# Nanobody design against an Actinoplanes NIPSNAP family protein

The target is a NIPSNAP family protein from Actinoplanes.

Target sequence: MITCVVHYTIDPAQIPAFERFAHEWMRLVAAHGGIHHGYFLPAEGASDRAEALFSFDSLAAYEQYRTRFGVDPEFIAADRIRDESGCVLRYERTFMRPLLPPAA

Starting nanobody, numbered sequentially along the chain: DVQLVESGGGLVQAGGSLRLSCAASGFTFSDYSMYWGRQAPGKGREWVSGISWGTGVKAYASSVKGRFTISRDNAKNTLYLQMNNLKPEDTALYYCVKDNDPYGMLMTRIDYFEYWGQGTQVTVSS

Predicted starting complex, target first:
Amino acid sequence: MITCVVHYTIDPAQIPAFERFAHEWMRLVAAHGGIHHGYFLPAEGASDRAEALFSFDSLAAYEQYRTRFGVDPEFIAADRIRDESGCVLRYERTFMRPLLPPAA
Amino acid sequence: DVQLVESGGGLVQAGGSLRLSCAASGFTFSDYSMYWGRQAPGKGREWVSGISWGTGVKAYASSVKGRFTISRDNAKNTLYLQMNNLKPEDTALYYCVKDNDPYGMLMTRIDYFEYWGQGTQVTVSS
């Protein structure tokens, strides 16, 4: 299993739009064979940083999943929320091996 | 190999117009967000405009909004920048810039991108 960690720099004035985008993406990742571990938004400290984590069985599975973004209407709609609002100033992706707590 | 070849620069009087083109090859053009950057003499590289891969959402620096229009033709693997009402302050080397990753989010910072063209010179005389 591989986890994608997305490190965001966001516009604090556009956090509501970022949240709408994030809600759609969590649902879409789950619908398309991934496990979304959540979005983590500013609370204390920096007002413009957010994190998202999601996992797939492998990098190959992630690459296959990513090919749907340009053709699936629901992914396109979610992308529009993010891009039209300008809520993401910058992002980085890092792929990591997960070490997660046992399910309860 | 990624190649980005800009054209359409030149000398133009203030108030004039130019249309820049960027011919792209070596990658699936339609999968990538694309950007225009510029570098004025003695200054750092500056983000000018971006266009998303999927939705075609366009973004502009405040200094060019209303005057410049970014567009793309995915069938021709070509990025465009229509520049109207040009000012001497627009004088710069203009670069075509490719996002590092496919299906990326549209960004307003370009300092982390690896793939830049050679640039095309735009000179605006007063």
């Amino acid at each position: 299993m591989i986890t994608c960690v997305v490190h965001y720099t966001i516009d604090p004035a556009q956090i509501p739009a970022f949240e709408r985008f994030a809600h759609e993406w969590m649902r879409l990742v789950a619908a398309h064979g991934g496990i979304h571990h959540g979005y983590f938004l500013p609370a204390e400290g920096a007002s413009d940083r957010a994190e998202a984590l999601f996992s797939f069985d492998s990098l190959a599975a992630y690459e296959q999943y990513r090919t749907r973004f340009g053709v699936d209407p629901e992914f396109i709609a979610a992308d529009r929320i993010r891009d039209e609002s300008g809520c993401v100033l910058r992002y980085e992706r890092t792929f990591m091996r997960p070490l997660l707590p046992p399910a309860a | 190999d990624v190649q980005l070849v800009e054209s359409g620069g030149g000398l133009v009087q203030a108030g004039g117009s130019l249309r820049l083109s960027c011919a792209a090859s070596g990658f699936t053009f339609s999968d990538y967000s694309m950007y225009w950057g510029r570098q004025a003499p003695g200054k750092g590289r500056e983000w000018v405009s971006g266009i998303s891969w999927g939705t075609g959402v366009k973004a502009y620096a405040s200094s060019v909004k209303g005057r410049f229009t970014i567009s793309r033709d995915n069938a021709k693997n070509t990025l465009y920048l229509q520049m109207n009402n040009l000012k001497p302050e627009d004088t710069a080397l203009y670069y075509c810039v490719k996002d590092n990753d496919p299906y990326g989010m549209l960004m307003t910072r370009i300092d982390y991108f690896e793939y830049w063209g050679q640039g095309t010179q735009v000179t605006v005389s007063s």

None of these binders has been made or tested; all structures and effects on binding are predictions.

Step 1. Y112E replaces an aromatic ring in the binder's CDR3 loop with an acid. The starting design, which is the first baseline, cannot be placed reliably on the target, so Tyr112 has no known partners. Predicted affinity decreases. The variant has no reliable placement either, and Tyr112 stays.

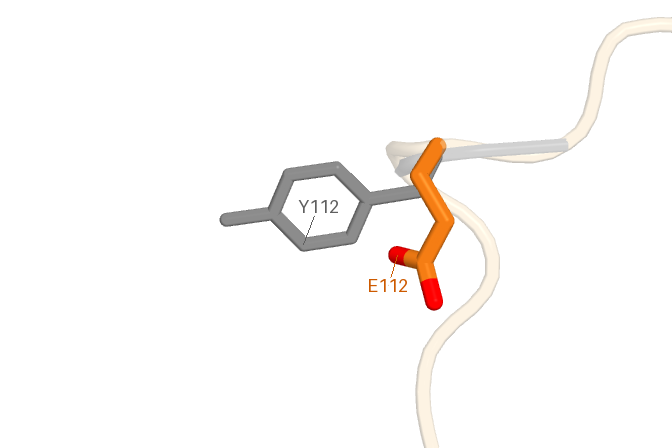
Y112E, with the old side chain gray and the new one orange; target residues, blue in close-ups, are too distant to be drawn here. Here and below, any dashes link polar atoms that lie close in one sampled model; only those that persist from model to model count as bonds in the text.

Step 2. R109P exchanges a flexible, positively charged CDR3 residue, whose contacts are also unknown, for proline. The calculation disfavors the change, and it is dropped. Proline restricts the backbone and removes its NH donor, but without a dependable pose it is unclear whether either effect matters.

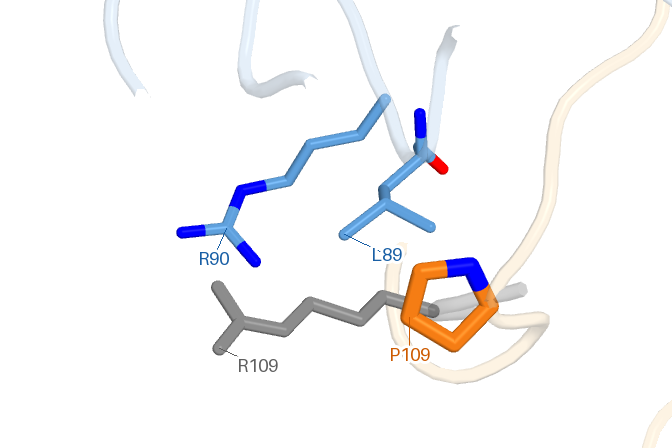
R109P, shown with target Leu89 and Arg90.

Step 3. M105L puts a branched hydrophobic side chain in place of CDR3 Met105, which has no assigned contacts. This is predicted to weaken binding, so the baseline stands. The complex remains uncertain and offers no explanation.

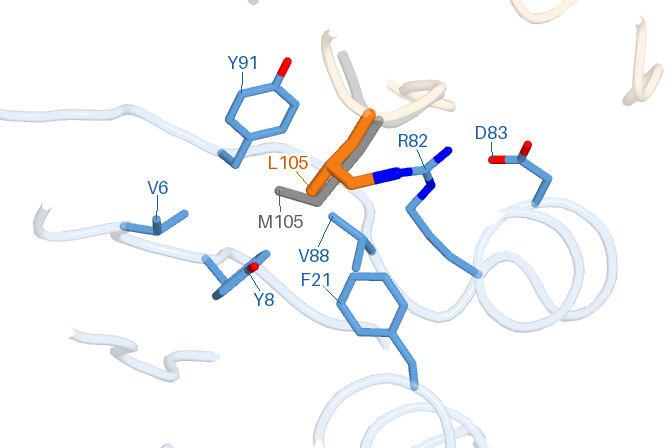
M105L among target residues including Tyr8, Phe21, Arg82 and Tyr91.

Step 4. T108V swaps the hydroxyl of CDR3 Thr108, whose partners are undefined, for a methyl group. The change is disfavored by the calculation, and threonine is retained. No clear binding mode emerges to show why so similar a shape does worse.

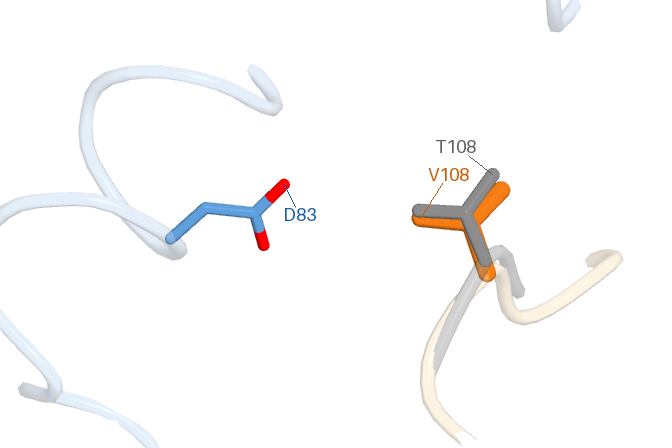
T108V, shown with target Asp83.

Step 5. G104W adds a large indole at CDR3 Gly104, another residue with no established contacts. Predicted affinity falls, and Gly104 remains. The pose is still unresolved; the loop may need glycine's flexibility or small size, but no contacts confirm this.

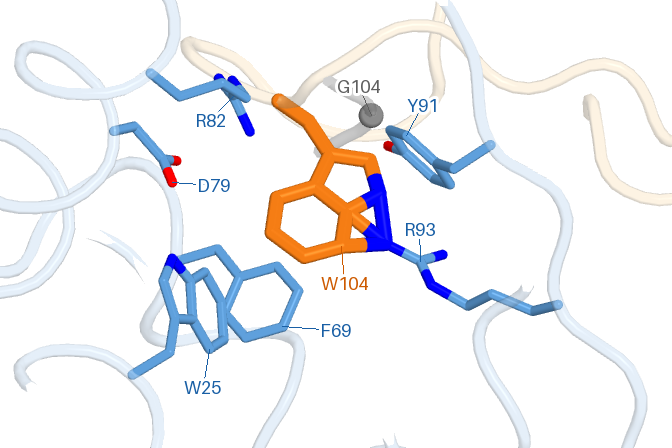
G104W with target residues including Trp25, Phe69, Asp79 and Arg82.

Step 6. M105Q gives position 105 a polar amide of about the same length as methionine, whose contacts remain unknown. Predicted affinity increases, and this variant becomes the baseline. The binder now takes a well-defined pose in which Gln105 lies against target Tyr8, Arg82 and Tyr91, hydrogen-bonds to Tyr8, and makes a backbone hydrogen bond to Tyr91. Since leucine did not help, the likely advantage is an amide that can satisfy a polar partner while the rest of the side chain fills the space.

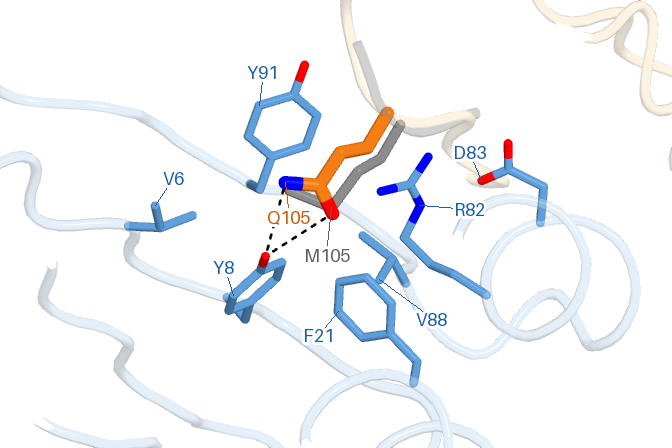
M105Q among target residues including Tyr8, Arg82 and Tyr91.

Step 7. L106Y introduces a phenol at CDR3 Leu106, which rests against target Asp83 and makes a backbone hydrogen bond to it. The change is predicted to weaken binding greatly and is discarded. The defined pose is lost. One possibility is that tyrosine's long, hydroxyl-tipped side chain fits poorly beside this part of the target helix.

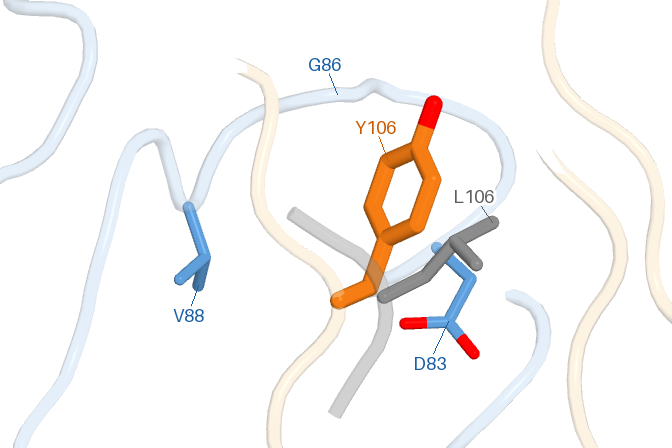
L106Y, shown with target Asp83, Gly86 and Val88.

Step 8. T108I makes binder position 108 larger and nonpolar. In the baseline, Thr108 shares a backbone-to-backbone hydrogen bond with Leu89 on a target strand. The calculation strongly disfavors isoleucine, so Thr108 stays. The variant cannot be placed with confidence. Valine also did worse, which suggests that the hydroxyl helps shape or solvate the loop, although the backbone contact alone does not explain the preference.

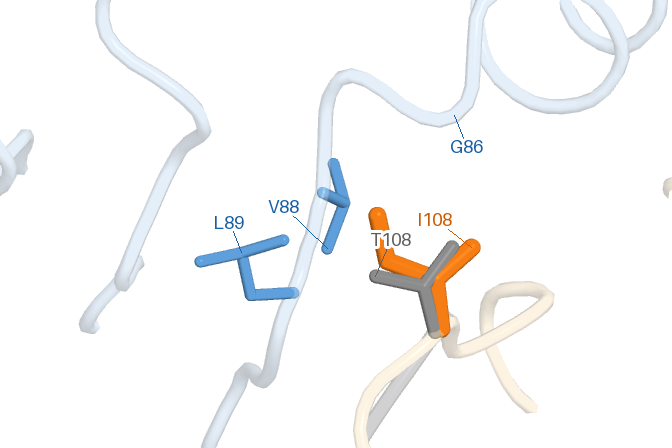
T108I beside target Gly86, Val88 and Leu89.

Step 9. Y103G removes the CDR3 ring that lies against Arg66 on a target helix. Predicted affinity drops sharply, and the change is not kept. No reliable pose remains, plausibly because glycine both gives up the contact with arginine and loosens the loop.

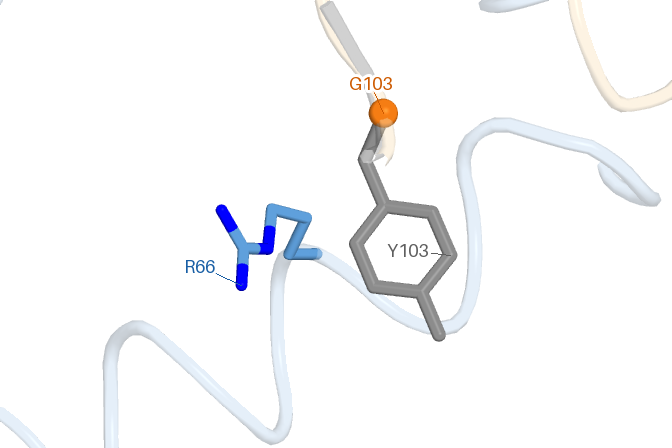
Y103G, shown with target Arg66.

Step 10. M107Y places a bulky aromatic at CDR3 Met107, which sits along target strand residues Leu89, Arg90 and Tyr91. Binding is predicted to be much weaker, leaving the baseline as it is. The binder's placement becomes uncertain, perhaps because a rigid ring takes too much room between loop and strand.

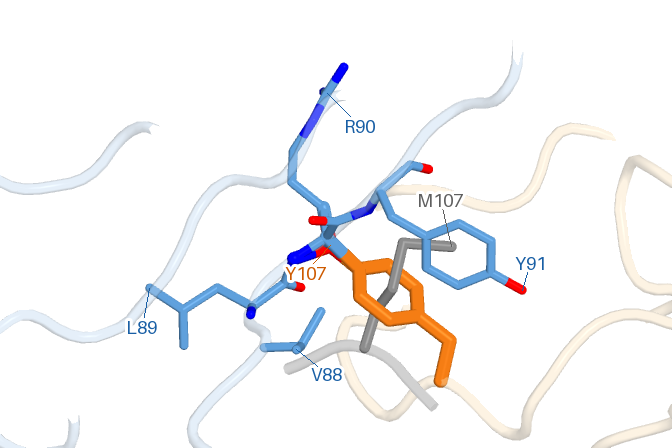
M107Y alongside target Val88, Leu89, Arg90 and Tyr91.

Step 11. P102D puts an acid at CDR3 Pro102, which only grazes target Arg66 and Arg93. It is heavily disfavored by the calculation, and proline is retained. Despite the two nearby positive charges, the variant finds no dependable pose. Proline's restraint on the loop may be worth more than a possible salt bridge.

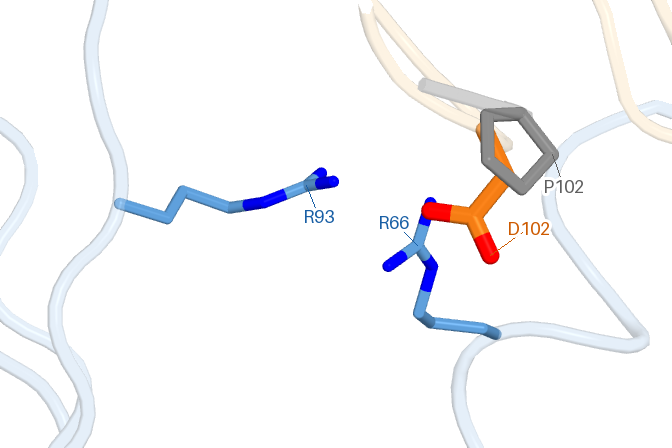
P102D, shown with target Arg66 and Arg93.

Step 12. Y103E replaces the binder tyrosine that contacts target Arg66 with a negatively charged side chain. A large decrease in predicted affinity follows, so Tyr103 stays. The complex is again poorly defined. Together with the glycine result, this suggests that the ring's broad surface matters and that an opposite charge cannot stand in for it.

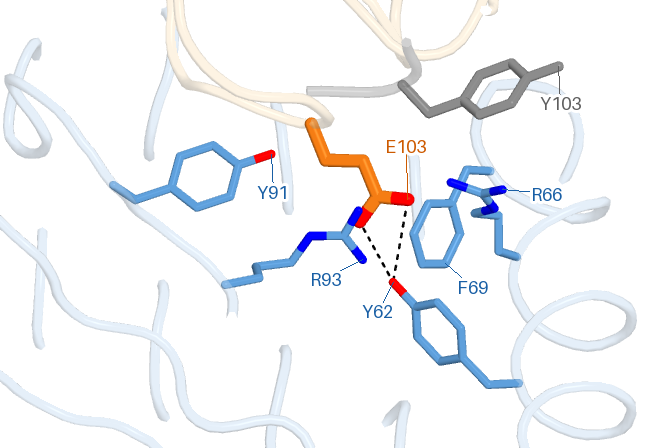
Y103E with target residues including Tyr62, Arg66 and Phe69.

Step 13. M107V shortens and branches the binder side chain lying along target Leu89, Arg90 and Tyr91. The calculation strongly favors the change, which joins Gln105 in the baseline. Val107 touches the same three residues, and binder Gln105 gains a hydrogen bond to target Arg82. Valine is compact and prefers an extended backbone, so it probably seats the loop better against the strand.

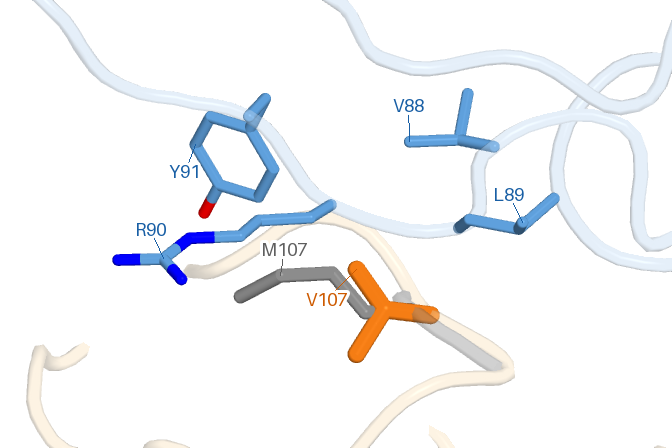
M107V alongside target Val88, Leu89, Arg90 and Tyr91.

Step 14. V107Q puts a longer, polar side chain where binder Val107 meets target Leu89, Arg90 and Tyr91. Predicted affinity decreases steeply, and valine is kept. The variant has no trustworthy pose. With methionine, tyrosine and glutamine all behind valine, this position seems to suit a small, branched hydrophobic residue.

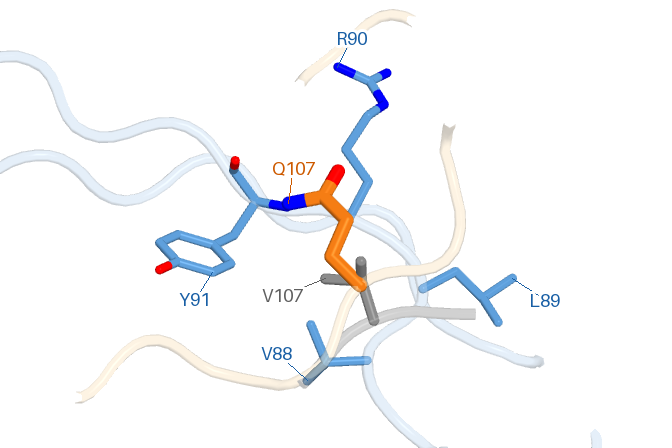
V107Q alongside target Val88, Leu89, Arg90 and Tyr91.

Step 15. L106F substitutes a phenyl ring at binder Leu106, which contacts target Asp83 and forms a backbone hydrogen bond with it. The change is predicted to strengthen binding and enters the baseline. Phe106 still lies against Asp83 but lacks the backbone bond. In the binder's CDR2, Ser52 gains a hydrogen bond to Asp83, and Thr55 trades its contact with target Ile76 for Asp79 and Arg80. The benefit may therefore come from CDR2 settling differently on the helix. The contrast with tyrosine points to the hydroxyl as the problem, though tyrosine was tried before Val107 was present.

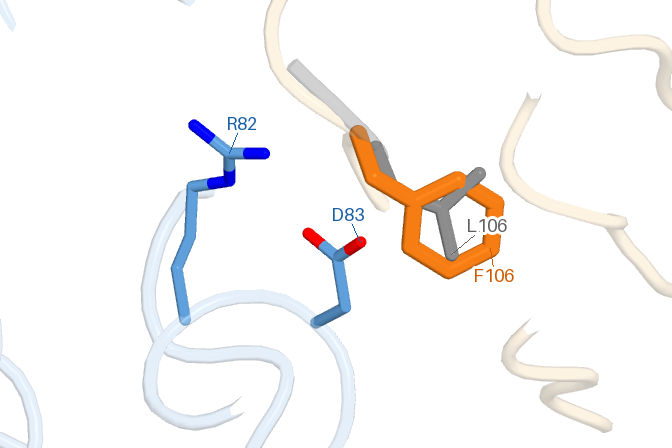
L106F, shown with target Arg82 and Asp83.

Step 16. S33A removes the hydroxyl from Ser33 in the binder's CDR1, a residue with no consistent target contact. The calculation disfavors it by a wide margin, and Ser33 stays. Ala33 has no consistent contact either, but the pose moves and three CDR2 interactions disappear: Ser52 with target Asp83, Trp53 with target Phe69, and Thr55 with target Asp79. Ser33 probably supports the arrangement of the binding loops from within the nanobody.

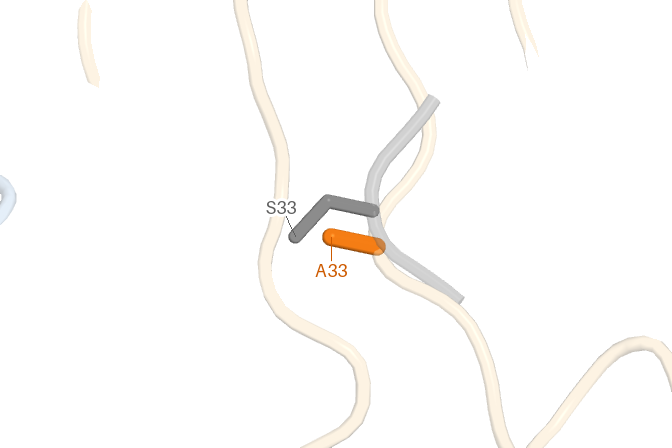
S33A, with no target residue near enough to be drawn.

The best design is the baseline from step 15, carrying M105Q, L106F and M107V. Its predicted affinity is far higher than that of the start, and its interface is modelled with confidence.

Final sequence: DVQLVESGGGLVQAGGSLRLSCAASGFTFSDYSMYWGRQAPGKGREWVSGISWGTGVKAYASSVKGRFTISRDNAKNTLYLQMNNLKPEDTALYYCVKDNDPYGQFVTRIDYFEYWGQGTQVTVSS

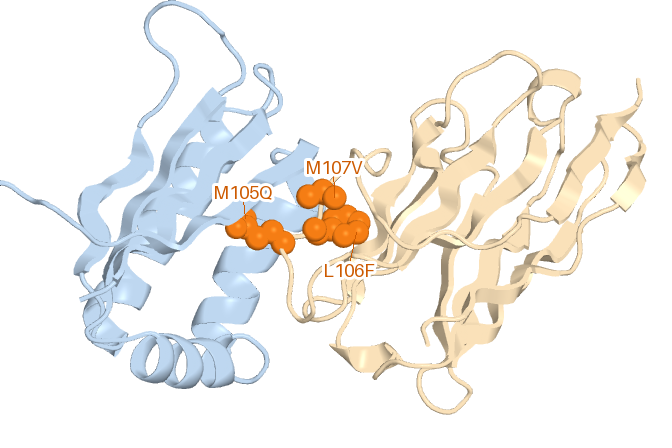
The final complex, with the target pale blue, the binder pale orange and the side chains changed by M105Q, L106F and M107V as orange spheres.

The predictions favor a binder whose CDR3 runs along the target strand from Leu89 to Arg93. Position 105 does best with glutamine, which hydrogen-bonds to target Tyr8 and nestles against Arg82 and Tyr91, although its hydrogen bond to Arg82 is not seen in the final model. Position 107 does best with compact valine. Binder Thr108 pairs backbone to backbone with target Val88 and Leu89, and binder Arg109 does so with Leu89, despite lying near the like charge of target Arg90. Binder Tyr103 and Tyr112 rest on target Arg66 and Arg90 respectively, and binder Pro102 makes a backbone hydrogen bond to Arg66. Binder Asp101, which was never varied, forms a salt bridge with target Arg93 and a hydrogen bond with Tyr91.

At the target helix around Asp83, the calculation favors phenylalanine at binder position 106. CDR2 covers this side, with the hydroxyl-bearing Ser52 and Thr55 hydrogen-bonding to Asp83, Trp53 lying on target Phe69 and Gly70, and Val57 on target Arg80, Asp83 and Glu84. These CDR2 roles rest on the modelled contacts alone.

The predictions argue against acids at binder positions 102, 103 and 112, even with target arginines close by. They also disfavor glycine at 103, tryptophan at 104, leucine at 105, tyrosine at 106, long or bulky side chains at 107, proline at 109, and nonpolar replacements for Thr108 or for the apparently supporting Ser33.